The target is an exosome subunit from Pyrobaculum, possibly just one domain of it.

Target sequence: MRCRYVEISVIIHATESLERVLEALRNFFGPLPIVVEVYEGHHGNPIYLATSYVEDCDGLLDKLCAAFSREVPASRGEGEGLYYLRLDKQALARGQVRAVDHDDVVRLKIRTKGDLCTG

Starting nanobody, numbered sequentially along the chain: QVQLVESGGGLVQPRGSLRLSCAASGFTSRIFWMSWYRQAPGKEREMVSTIGSSGSDINYSDSVKGRFTISRDNAKNTVYLHMNSLKPEDTAVYYCNAVAIGENPWGQGTQVTVSS

Folding the sequences together gives this model.
């Protein structure tokens, strides 16, 4: 087993449908136990933080590596096999994997044995 | 063509402060992450801090959390590492790294030495 776990997080704003975003996560990642926390934004509007934890994630790594032609634009974290990745939230809702340079993202923290993508 | 140029290293006393800079140039694709790593004598290169392209998604190693701050000036395409409460254990060559499409270049490094 190459993939130890993936932590998934996404910020969901008051202008978005919470249920639609959660459904998009489950459609892409499969069944997830999702924890939703509610925070107050600058203007008193609710901000939701949805988080989940996935084990047995080799298939997800294969999806990510294929989508980026084995050059996943992830940052390395502390220690061996820790990676940070930001995916386009809207593209993911359509079943597409795309890296972005803006903040409308699904965040992944990935722990592996060895390199993120192999041979 | 693509380059990362570090600056700001030097000799500093314990509990002192230092500011490192890394200027990125020559990139034609988007830079998704900029990061600082360090390598002390006899040790492997280790992550210090990383920051996402928008200036968000900041991560620190446990050894520097609360003492170091990473920041980014997108107009200058430059990342900074503000190092406070420096310890002898922070002595290392500090390297800048960027992650872009098809490119993951490193800078040449800048020496930070913390001596009592």
């Amino acid at each position: 087993m190459r993939c130890r776990y993936v932590e998934i997080s996404v910020i969901i704003h008051a202008t978005e449908s919470l249920e639609r975003v959660l459904e998009a996560l489950r459609n892409f990642f499969g069944p997830l136990p999702i924890v939703v926390e509610v925070y107050e934004g600058h203007h008193g509007n609710p901000i939701y933080l949805a988080t989940s934890y996935v084990e047995d994630c080799d298939g997800l790594l294969d999806k990510l590596c294929a989508a980026f032609s084995r050059e996943v634009p992830a940052s390395r974290g502390e220690g061996e096999g820790l990676y940070y990745l930001r995916l386009d939230k809207q593209a993911l809702a359509r079943g597409q994997v795309r890296a972005v340079d803006h903040d409308d993202v699904v965040r992944l923290k990935i722990r592996t044995k060895g390199d993120l993508c192999t041979g | 063509q693509v380059q990362l140029v570090e600056s700001g290293g030097g000799l500093v006393q314990p509990r002192g402060s230092l500011r490192l800079s890394c200027a990125a140039s020559g990139f034609t694709s988007r830079i998704f992450w900029m990061s600082w790593y360090r390598q002390a004598p006899g040790k492997e290169r280790e992550m210090v801090s990383t920051i996402g392209s928008s200036g968000s998604d900041i991560n620190y190693s446990d050894s520097v959390k609360g003492r170091f701050t990473i920041s980014r000036d997108n107009a200058k395409n430059t990342v900074y590492l503000h190092m406070n409460s420096l310890k002898p254990e922070d002595t290392a060559v500090y390297y800048c790294n960027a992650v872009a499409i098809g490119e993951n270049p490193w800078g040449q490094g800048t020496q930070v030495t913390v001596s009592s």

Every structure here is computed rather than measured, as is every verdict on whether a change helps binding, hurts it or leaves it alone.

Problem: The binder's V99, in CDR3, rests against target P73. Does V99F push predicted affinity up or down?

Solution: Down, by a lot. The model can no longer place the binder with confidence, so the new contacts are unknown. An aromatic ring may be too big for the space beside P73.

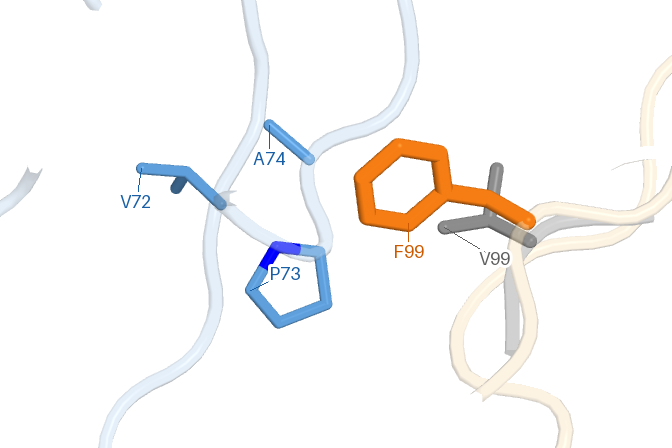
V99F overlaid on the earlier pose near target V72, P73 and A74, with the old side chain gray, the new one orange and target residues blue. These views use one predicted model apiece and draw its polar contacts as dashes; a bond that most other predictions lack is treated as absent in the text.

Problem: The binder's G102, also in CDR3, just grazes target E71. Should we worry about G102L?

Solution: Yes, binding is predicted to worsen sharply, and no reliable pose emerges. The loop may need glycine's flexibility, or lack room for a side chain.

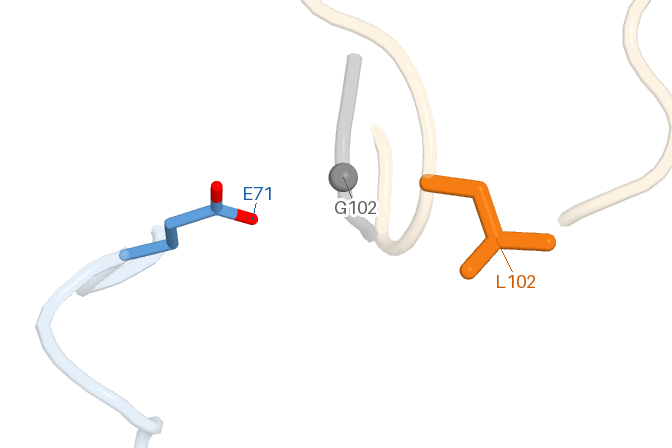
G102L overlaid on the earlier pose, beside target E71.

Problem: In CDR2, the binder's S56 hydrogen-bonds to target D103. What is the expected outcome of S56D?

Solution: Probably much weaker binding, with no dependable pose. Aspartate replaces a hydrogen-bond donor with a negative charge, which likely repels D103.

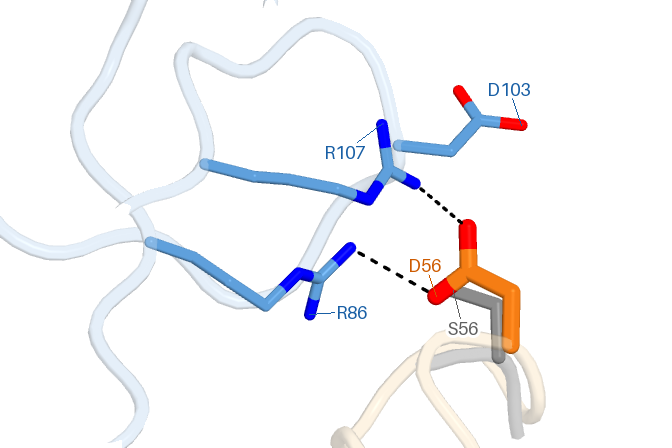
S56D with target R86, D103 and R107.

Problem: The binder's T50, in CDR2, hydrogen-bonds to target S75 and lies against both S75 and Y84. Would T50N disrupt binding?

Solution: No, predicted binding improves, and this variant becomes the best design so far. N50 keeps its bond and packing with S75 but leaves Y84. Elsewhere, binder W33 loses a hydrogen bond to the target's P73 backbone, and binder D57 is no longer close to the like-charged D103. Easing that repulsion may help, though the contacts don't clearly explain the gain.

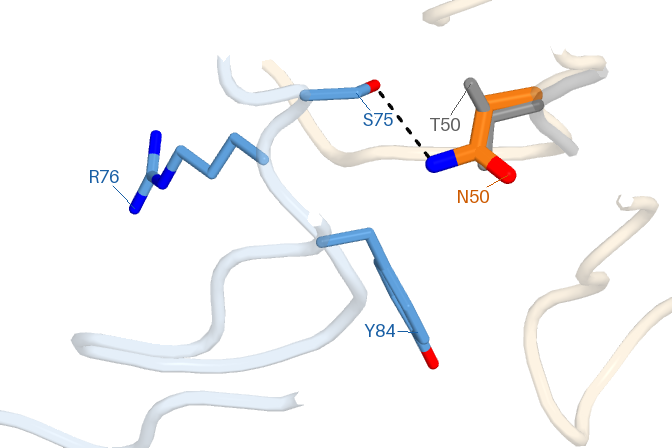
T50N with target S75, R76 and Y84.

Problem: In CDR1, the binder's F32 sits against target P73, A99 and V100. Does the F32M variant gain or lose affinity?

Solution: Neither; predicted affinity is about the same, and F32 stays. Methionine keeps A99 and V100 while trading P73 for D101. This largely nonpolar patch apparently doesn't require an aromatic ring.

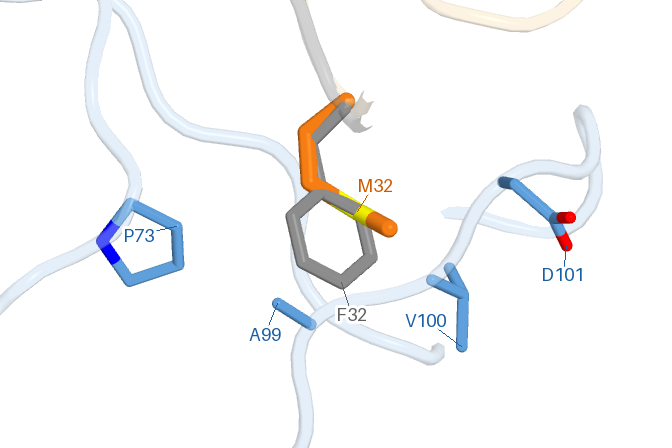
F32M with target P73, A99, V100 and D101.

Problem: The binder's D57, in CDR2, forms salt bridges with target R86 and R107 and presses against R86. Does D57G affect binding?

Solution: It seems to: modelled binding weakens severely, and the pose becomes uncertain. Glycine offers the two arginines no countercharge, which is the likely cost.

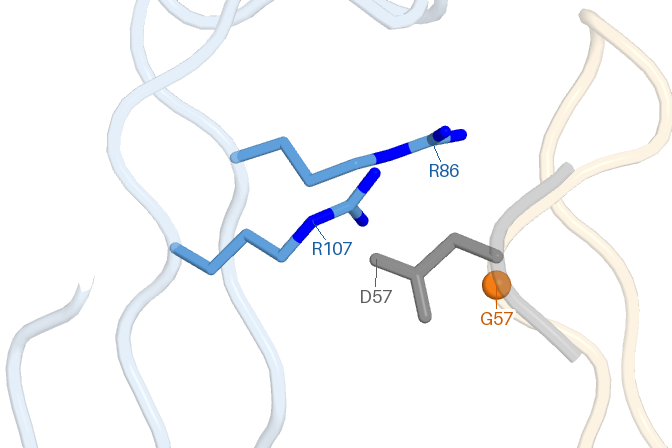
D57G with target R86 and R107.

Problem: Back at the binder's S56, which hydrogen-bonds to target D103, which way does S56A move affinity?

Solution: Down, the prediction says. Alanine only brushes D103 and R107. Since removing the hydroxyl hurts without adding any charge, the hydrogen bond itself appears to matter.

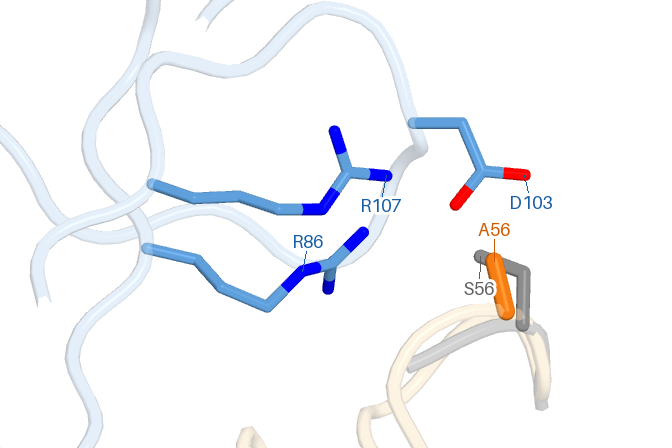
S56A with target R86, D103 and R107.

Problem: The binder's G102 makes only glancing contact with target E71. Is G102T cause for concern?

Solution: Yes, predicted binding is far worse, with no trustworthy pose. Polar threonine fares as badly as greasy leucine, suggesting that the trouble lies in giving up glycine.

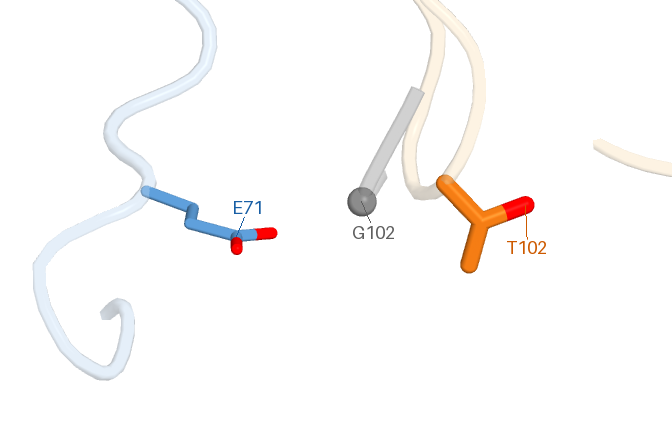
G102T beside target E71.

Problem: In CDR1, the binder's R30 lies against target D101 and forms a salt bridge with it. What should we expect from R30Y?

Solution: Probably diminished binding. Tyrosine still touches D101, but the salt bridge is gone, and binder S53 stops packing against D101. Either the lost charge or the bulky ring could be responsible.

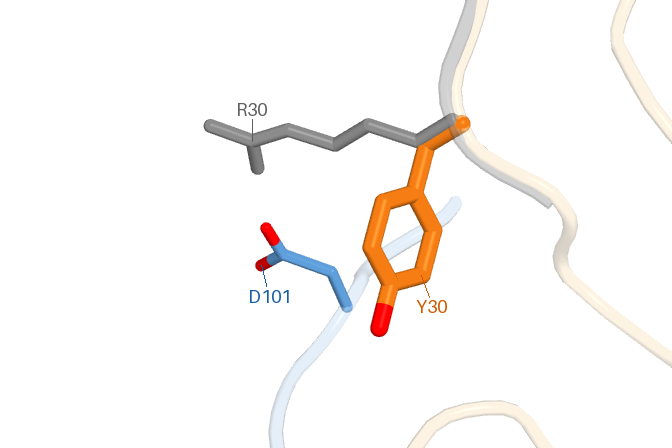
R30Y beside target D101.

Problem: Would R30P, replacing that same binder arginine and its salt bridge to target D101, disturb binding?

Solution: No, it enhances modelled binding and joins T50N in the best design so far. Proline simply nestles against D101. The salt bridge is evidently dispensable, so tyrosine's bulk now looks the likelier culprit. A compact residue may fit better, and proline may also steady the loop.

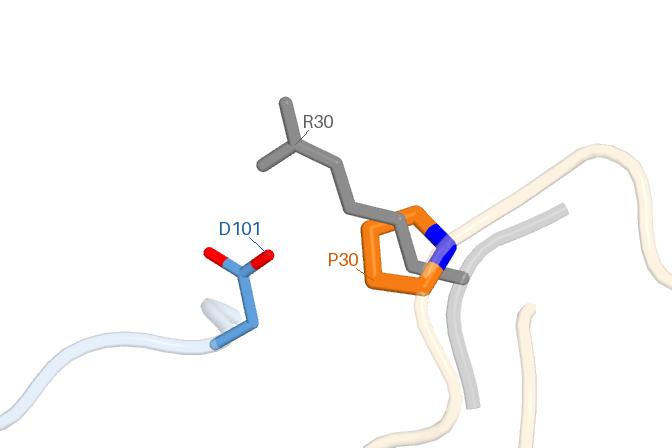
R30P beside target D101.

Problem: The binder's S53, in CDR2, touches target D101 and hydrogen-bonds to its backbone. Does the S53I variant gain or lose affinity?

Solution: It loses predicted affinity. Isoleucine keeps the contact, but its side chain cannot make the hydrogen bond, and binder W33 loses touch with target L85. A small polar residue seems better suited here.

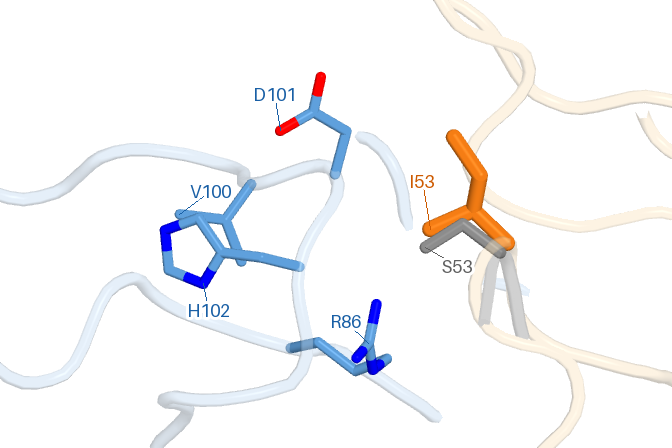
S53I with target R86, V100, D101 and H102.

Problem: The binder's D57 packs against target R86 and R107, with a salt bridge to each. Does D57W change binding?

Solution: Apparently so: predicted binding falls steeply, and the model finds no convincing placement. Tryptophan can stack against arginine, but here that seems no replacement for a negative charge.

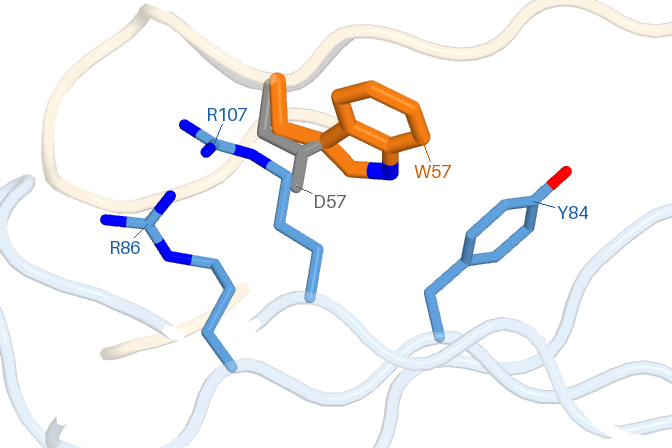
D57W overlaid on the earlier pose, with target Y84, R86 and R107.

Problem: With T50N and R30P in place, binder V99 still leans on target P73. Does V99F now send affinity up or down?

Solution: Far down in the prediction, again without a reliable pose. The same result in two backgrounds supports the idea of a local limit on size.

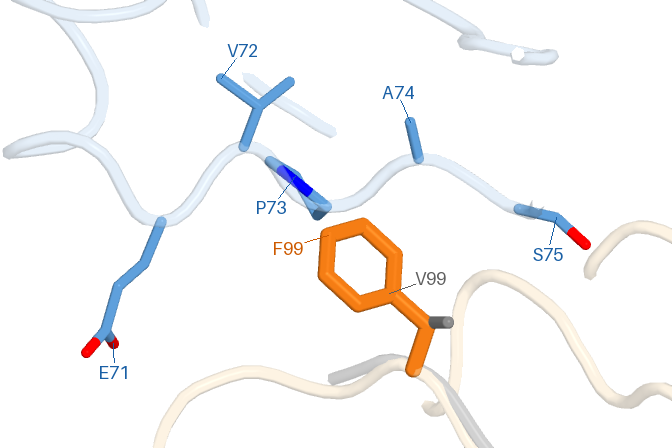
V99F overlaid on the earlier pose, with target E71, V72, P73, A74 and S75.

Problem: The binder's F32 covers target P73, A99 and V100. Should we worry about F32L?

Solution: No, it is predicted to strengthen binding, and it enters the best design so far. Leucine holds on to P73 and V100, gives up A99 and reaches D101. Methionine also reaches D101 but loses P73, so touching both may be leucine's advantage.

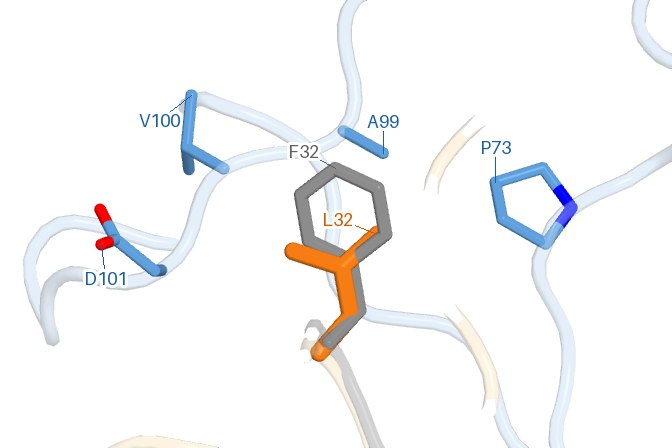
F32L with target P73, A99, V100 and D101.

Problem: What is the expected result of D57S, at the binder aspartate that bridges target R86 and R107?

Solution: Probably a large loss of binding, with the pose unresolved. Glycine, tryptophan and serine differ widely in size and polarity, yet all do badly, pointing to the missing negative charge.

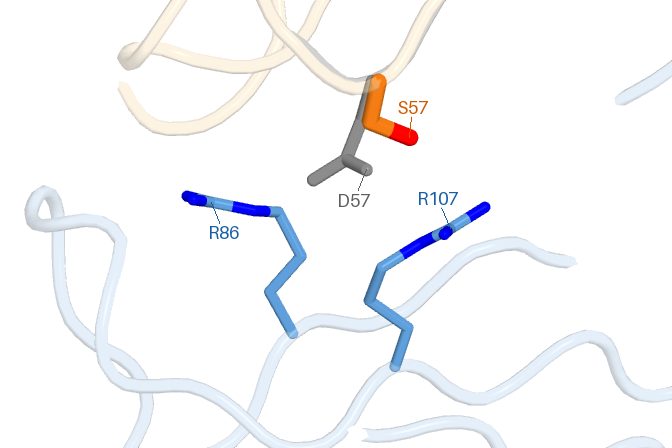
D57S overlaid on the earlier pose, with target R86 and R107.

Problem: The binder's P30 rests on target D101. Would P30S disrupt binding?

Solution: No, predicted binding looks about the same, and proline is retained. Serine keeps the contact and adds a hydrogen bond to D101 without clear benefit. Small size may therefore matter more here than proline's rigidity.

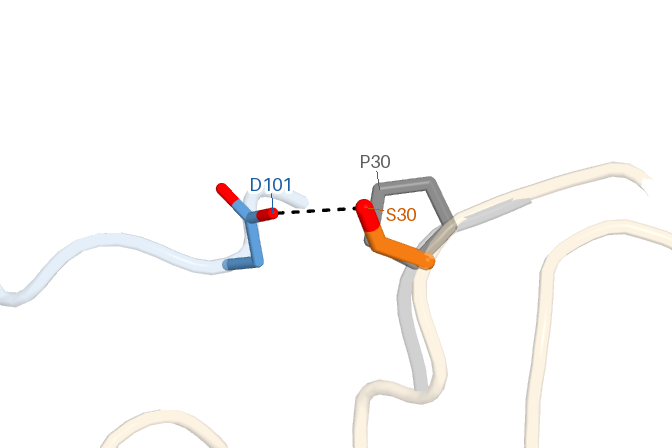
P30S beside target D101.

The best design overall carries R30P, F32L and T50N. It has a confidently modelled interface and is predicted to bind far better than the starting nanobody.

Final sequence: QVQLVESGGGLVQPRGSLRLSCAASGFTSPILWMSWYRQAPGKEREMVSNIGSSGSDINYSDSVKGRFTISRDNAKNTVYLHMNSLKPEDTAVYYCNAVAIGENPWGQGTQVTVSS

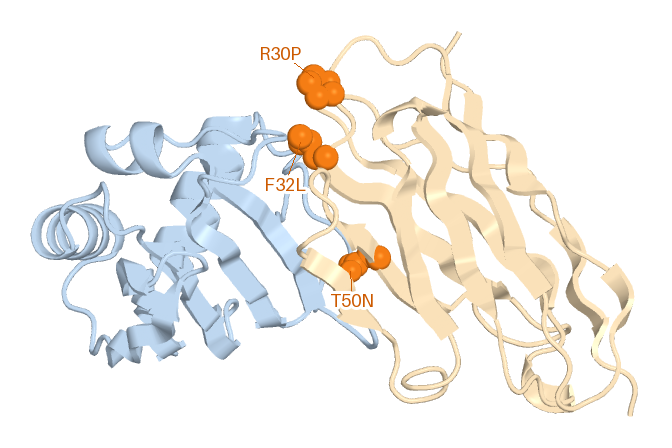
The final complex, with the target pale blue, the binder pale orange and the side chains that differ from the start shown as orange spheres.

So what does this target want? The predictions favor a precise polar arrangement in the binder's CDR2: a negative charge at 57 for target R86 and R107, serine at 56 to hydrogen-bond with D103, and serine at 53 for the D101 backbone. At binder position 50, asparagine is preferred to threonine opposite target S75.

Around target P73, V100 and D101, they favor modest side chains on the binder: leucine at 32, valine at 99, and proline or serine at 30. Binder W33 also lies against target S75, Y84 and R86, while framework residues contact the loop from S75 to E78, though none of these binder positions is varied here.

The changes to avoid in the binder, according to the predictions, are neutralizing D57, putting an acid at 56, losing the hydroxyl at 53 or 56, placing an aromatic ring at 30 or 99, and replacing G102, which seems important despite hardly touching the target.